Client: My target is the sulfurtransferase complex subunit TusD from Pseudoalteromonadaceae: MRYLIMLHGKAWSEQSVLSACQFSEAAIAQGHIIDAIFLYQDGVTNALPNLEISSDELNGQSELLKLHKAFGVPLWLCVTAGVKRGIHETHVEHGFKIAGLAEFAERCSIVDKVIQFK

My starting design is a 74-residue minibinder: GNLIAELDRIAREAKTPKLRRAILQLLAAAKQDVLAGNDEDADDYLAEAKGENFSKDELRVIEEAVNKIKEANQ

Predicted structure:
């Protein structure tokens, strides 16, 4: 199957990012495709540069980047949610790209299922 | 209510290709149960549309579609 992932979980202290990454790795191991992980609302904080997350906390950005580097999973953040939070093109960590909700909706018509992690 | 049927009707009645594409995008999202249960994401779609080159009449149709999605979230 081809999956599209919606992720609302912020970069720190939230299990939903780890759950999305674990789902994605398991799906890939079973021969499925992760079309992209699309970050919504507070999920856009995963794309912030210079995050200082304590080593004893879950680091959502680190987990997403590991997935991206290992398997090539595209990482997108919602432009509207980003701008609301002061995230513009010059404030995005390497490995993440900004996209609009129109592009997300186009991917919805292509993939087999959309899975949400909140 | 039948959200999919309502969005399909709005898409069929769209007067311009650009408007029809916008409604079909909302329909595709609704078919995947995307935007369901999150009114903020639906509102953000409308905000993005307002930043595009749509007429006032086209924006009213897009807003109608977004409001139907939000009503289905109730």
């Amino acid at each position: 199957m081809r999956y599209l992932i919606m992720l609302h979980g912020k970069a720190w202290s939230e299990q939903s990012v780890l759950s999305a990454c674990q789902f994605s790795e398991a799906a890939i191991a079973q021969g499925h495709i992760i079309d992209a992980i699309f970050l919504y609302q507070d999920g856009v904080t995963n794309a912030l540069p210079n995050l200082e997350i304590s080593s004893d906390e879950l680091n959502g950005q680190s987990e997403l980047l590991k997935l991206h580097k290992a398997f090539g999973v595209p990482l997108w953040l919602c432009v509207t949610a980003g701008v609301k939070r002061g995230i513009h093109e010059t404030h995005v960590e390497h490995g993440f790209k900004i996209a609009g909700l129109a592009e997300f909706a186009e991917r919805c018509s292509i993939v087999d299922k959309v899975i949400q992690f909140k | 209510g039948n959200l999919i049927a309502e969005l399909d009707r709005i898409a069929r009645e769209a007067k311009t290709p650009k408007l029809r594409r916008a409604i079909l995008q909302l329909l595709a999202a609704a078919k995947q149960d995307v935007l369901a249960g999150n009114d903020e994401d639906a509102d953000d779609y409308l905000a993005e549309a307002k930043g595009e080159n749509f007429s006032k009449d086209e924006l009213r149709v897009i807003e109608e579609a977004v409001n139907k999605i939000k009503e289905a979230n109730q």

How does it sit on the target?

Consultant: It has no reliably predicted placement. All the structures and binding outcomes here are computed, with no affinity measurements behind them.

Client: Does A29→M, in the binder's second helix, improve binding, or is it a liability?

Consultant: It greatly improves predicted binding. The binder now takes a defined position, with M29 against target F104 and A105. The longer, flexible side chain probably fills a hydrophobic space that alanine cannot reach. This design becomes the template, the best so far and the basis for the next replacement.

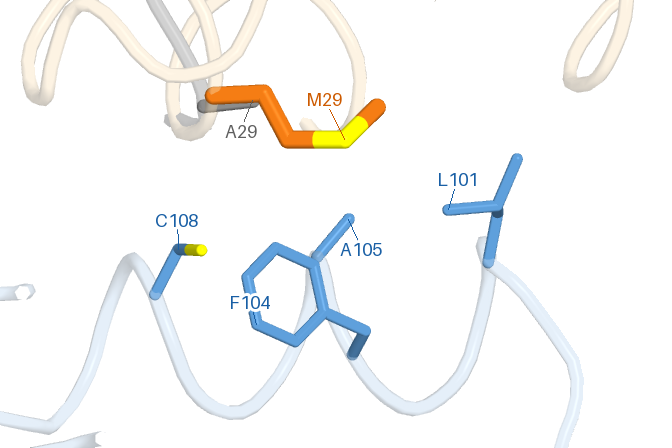
A29→M near target F104 and A105, with the old side chain gray, the new one orange and target residues blue. In every panel, a dashed line is a polar contact in that particular model; only those that persist from model to model count as bonds in the text.

Client: Verdict on D44→W, in the third helix?

Consultant: Strongly detrimental, as modelled. Binder D44 hydrogen-bonds to target Y40, rests on T80 and forms a salt bridge with K84. Tryptophan reaches target F38, C78 and L101 as well as Y40 and T80, but that apparently cannot repay the lost charge pair and Y40 bond.

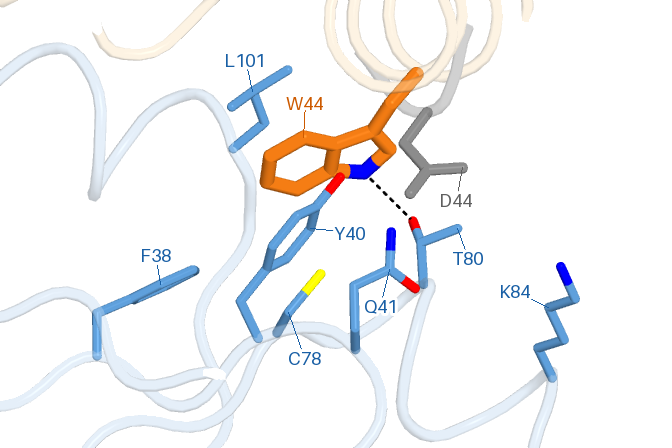
D44→W among target F38, Y40, C78, T80, K84 and L101.

Client: Which way does D44→Y shift affinity?

Consultant: Downward; predicted affinity drops sharply. Tyrosine lies against target Y40, T80 and A81, again without the salt bridge or the Y40 bond. Both aromatic replacements suggest that this spot prefers a small acid, so D44 stays.

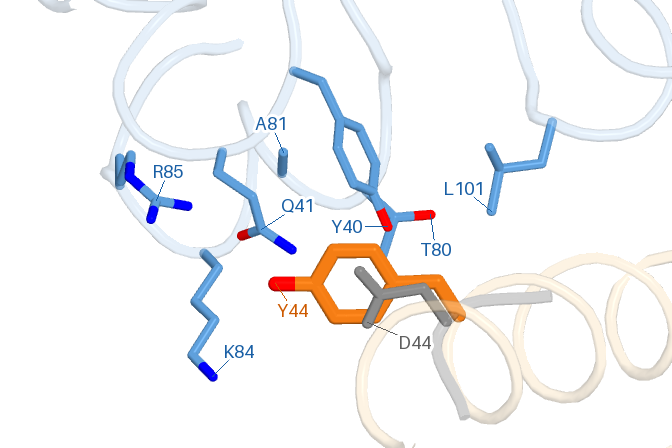
D44→Y beside target Y40, T80, A81 and K84.

Client: Does L27→T, in the second helix, help or hurt?

Consultant: Neither; it's predicted to be about neutral. Neither side chain makes a lasting contact with the target, which probably explains the indifference. The template keeps leucine.

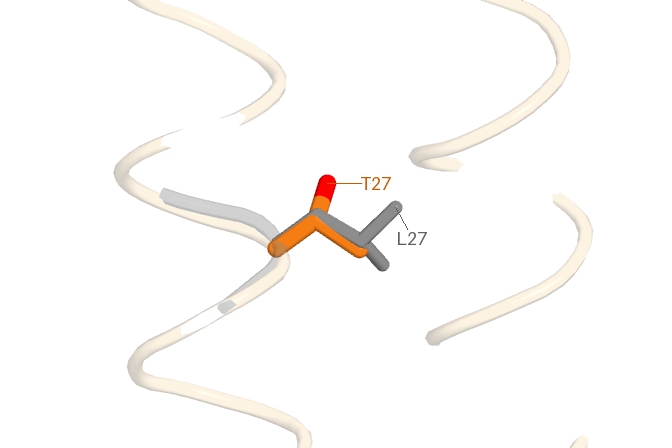
L27→T, with no target residue close enough to draw.

Client: Verdict on Y45→G, in the third helix?

Consultant: Highly detrimental in the predictions. Binder Y45 leans on target L101, which glycine only grazes, and the bond from binder Q25 to target E106 disappears as other contacts shift. Removing the ring probably uncovers hydrophobic surface, and glycine may also loosen the helix.

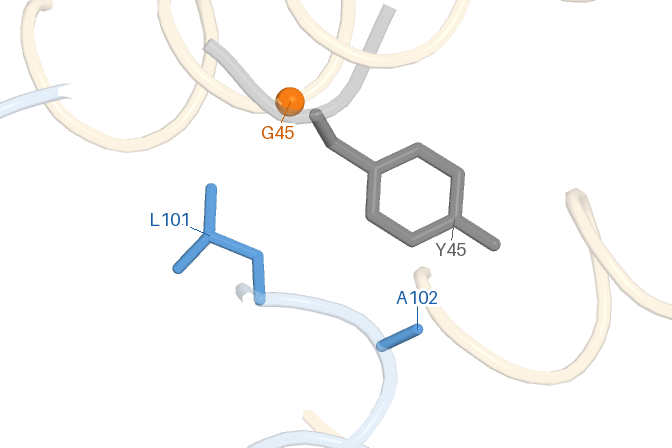
Y45→G next to target L101 and A102.

Client: Predict how D33→G, in a binder loop, shifts affinity.

Consultant: Upward; affinity is expected to rise. The backbone of binder D33 hydrogen-bonds to target Q116, whereas glycine hardly meets it, so the contacts don't explain the gain. Glycine may let the loop turn more comfortably. This design is the new template, carrying M29 and G33.

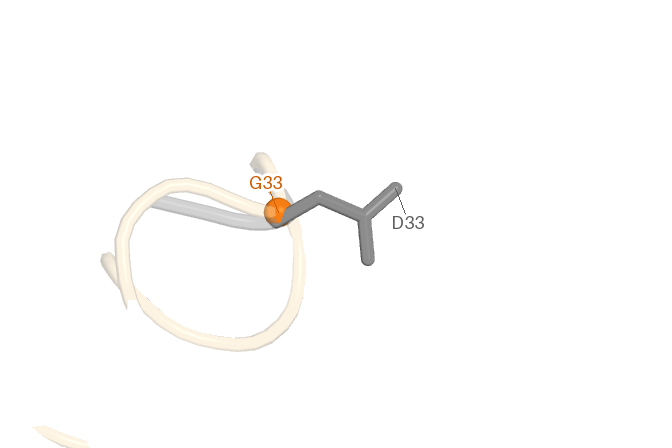
D33→G, with no target residue near enough to show.

Client: Is V34→N, next along the loop, an improvement or a liability?

Consultant: A serious predicted liability. Binder V34 nestles against target M6, F104 and V114, and with asparagine the binder has no dependable placement. A polar amide probably suits that hydrophobic patch poorly.

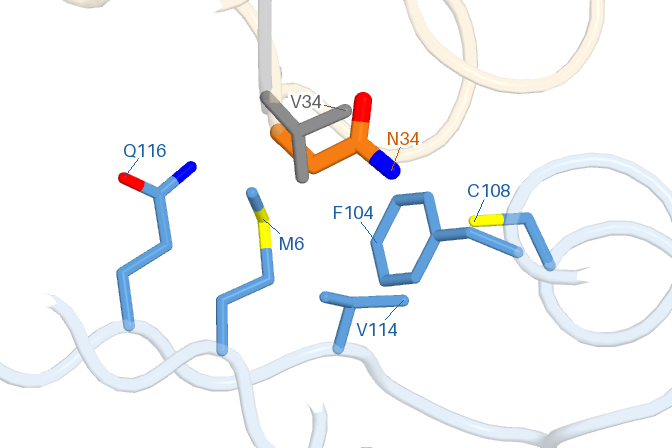
V34→N with target M6, F104 and V114.

Client: Your verdict on E40→K, in the third helix?

Consultant: Detrimental, by prediction. Binder E40 forms a salt bridge with target K84. Lysine instead brings a second positive charge close to K84, and repulsion is the likely cost.

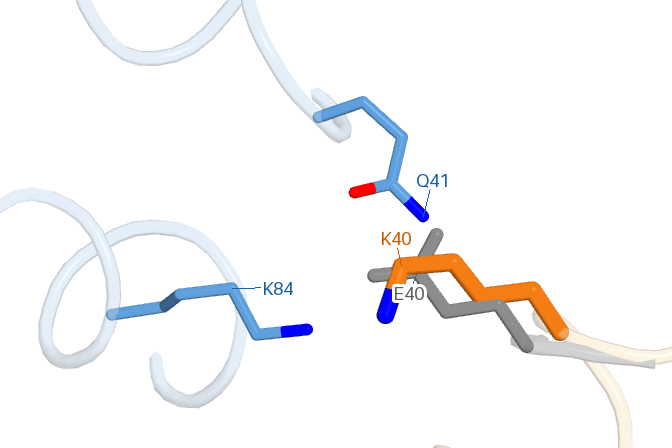
E40→K near target Q41 and K84.

Client: In which direction does E40→D move affinity?

Consultant: Neither; computed affinity is about unchanged. The shorter acid gives up the bridge to target K84 and just brushes target Y40. The bridge therefore looks dispensable, which supports repulsion as the trouble with lysine. The template keeps E40.

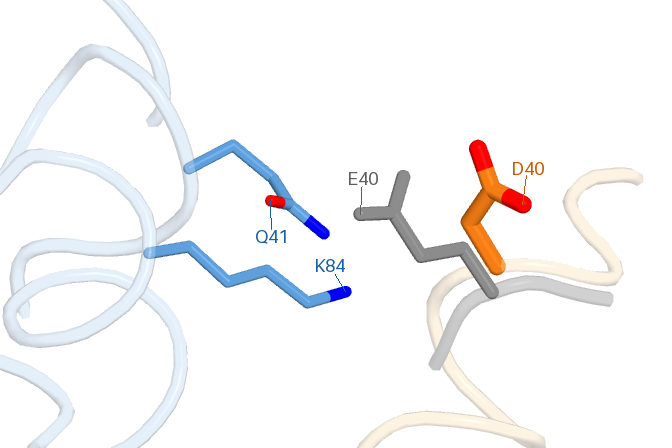
E40→D near target Q41 and K84.

Client: Does E48→Q, farther along that helix, improve binding or weaken it?

Consultant: It weakens modelled binding considerably. Binder E48 lies against target G100 and L101 and hydrogen-bonds to the backbone of L101 and A102. Glutamine keeps only the L101 bond. A carboxylate can accept bonds from neighboring backbone NH groups, which seems to outweigh having the like charge of target E103 nearby.

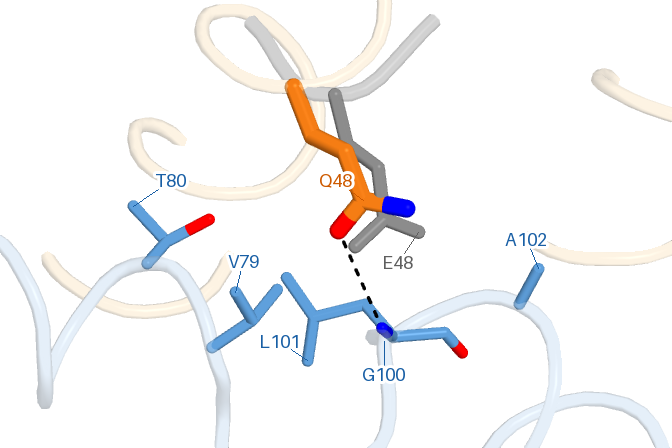
E48→Q beside target G100, L101 and A102.

Client: Verdict on V34→H?

Consultant: Predicted to be very detrimental. Histidine still meets target M6 and F104 and adds a hydrogen bond to Q116, but loses valine's contact with V114. As with asparagine, a polar group appears a poor match here, so valine stays.

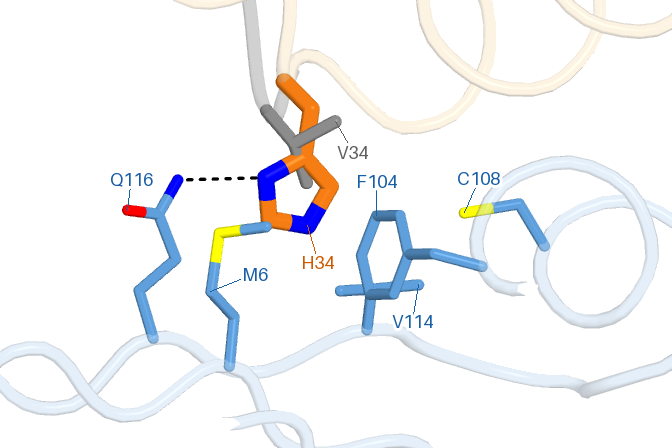
V34→H among target M6, F104, V114 and Q116.

Client: Predict the direction for E48→W.

Consultant: Steeply downward in expected affinity. Tryptophan rests on target A102 but makes neither of glutamate's backbone bonds. Its ring has no comparable acceptor, and bulk apparently doesn't compensate.

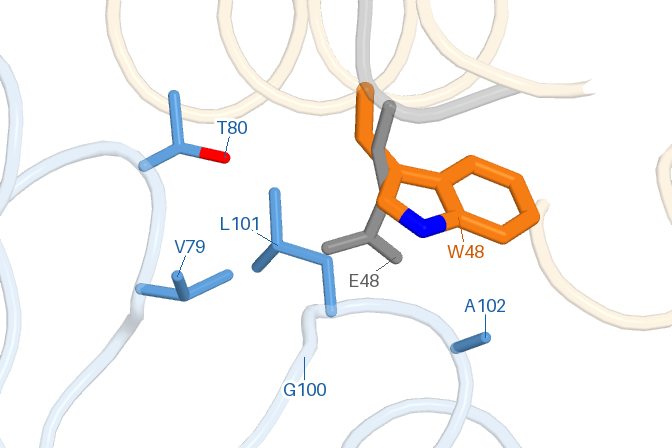
E48→W beside target G100, L101 and A102.

Client: Does E48→T improve binding, or is it a liability?

Consultant: It's a major liability in the predictions. Threonine hydrogen-bonds to target T80 but is probably too short to reach the backbone that glutamate holds. All three replacements here also lose the bond from binder Q25 to target E106, suggesting that E48 helps seat the wider interface. It stays.

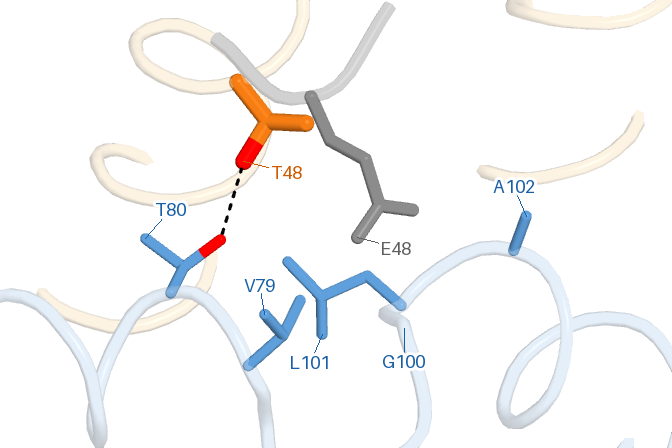
E48→T near target T80, L101 and A102.

Client: Verdict on M29→W?

Consultant: Severely detrimental, as computed. Methionine fits against target F104 and A105, whereas tryptophan leaves the binder's position uncertain, as alanine does. Alanine is presumably too small for this site, and tryptophan too broad and rigid.

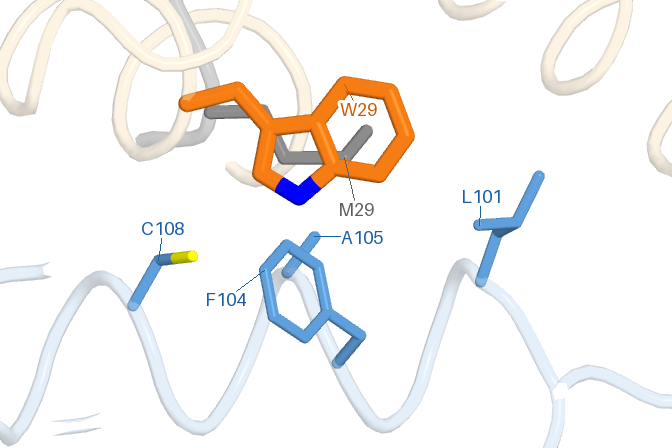
M29→W with target L101, F104, A105 and C108.

Client: Which way does D41→L, in the third helix, shift affinity?

Consultant: Upward; predicted affinity rises greatly. Binder D41 hydrogen-bonds to target Y40 and Q41. Leucine instead settles against target M6, Y40 and L101 while its backbone bonds to Y40, and binder E40 gains bonds to target Y40 and Q41. The likely benefit is added hydrophobic burial with those polar partners still satisfied. This design becomes the template.

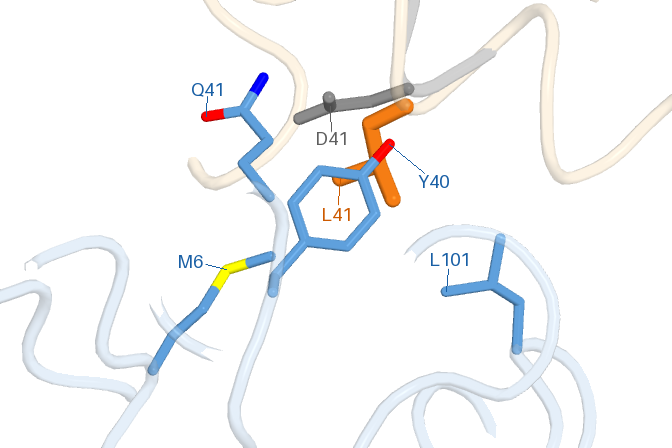
D41→L among target M6, Y40, Q41 and L101.

Client: Does Q32→R, in the second helix, help or hurt?

Consultant: Neither; it's roughly neutral as modelled. Binder Q32 hydrogen-bonds to the target backbone at C108 and V114, while arginine does so at C108, V111 and D112. One set of backbone bonds seems to stand in for the other, and the template keeps Q32.

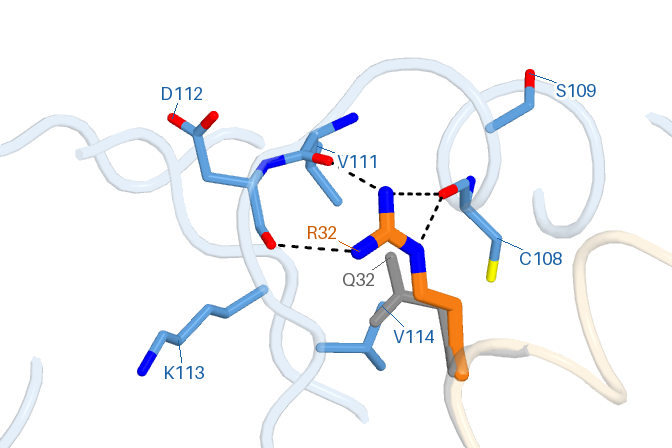
Q32→R near target C108, V111, D112 and V114.

Client: Which design ranks highest overall?

Consultant: The one carrying A29→M/D33→G/D41→L. It is predicted to bind far better than the start, with a confidently modelled interface. Its sequence is: GNLIAELDRIAREAKTPKLRRAILQLLAMAKQGVLAGNDELADDYLAEAKGENFSKDELRVIEEAVNKIKEANQ

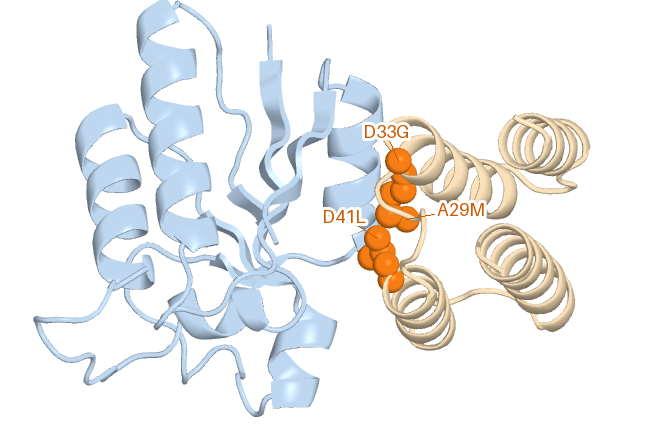
The whole final complex, with the target pale blue, the binder pale orange and the side chains from A29→M/D33→G/D41→L as orange spheres.

Client: So what does this target want from a binder?

Consultant: The predictions favor medium-sized hydrophobic side chains at binder positions 29, 34 and 41, with tyrosine at 45, together covering target M6, L101, F104, A105 and V114. Around that patch they favor two binder acids: D44 for target Y40 and K84, and E48 for the target backbone around L101. Binder position 32 accepts either glutamine or arginine as a donor to the target backbone, and glycine is preferred to aspartate at 33. Position 40 takes either acid, and 27 tolerates threonine.

On the binder, they argue against alanine or tryptophan at 29, polar side chains at 34, lysine at 40, aspartate at 41, aromatics at 44, glycine at 45 and giving up the glutamate at 48.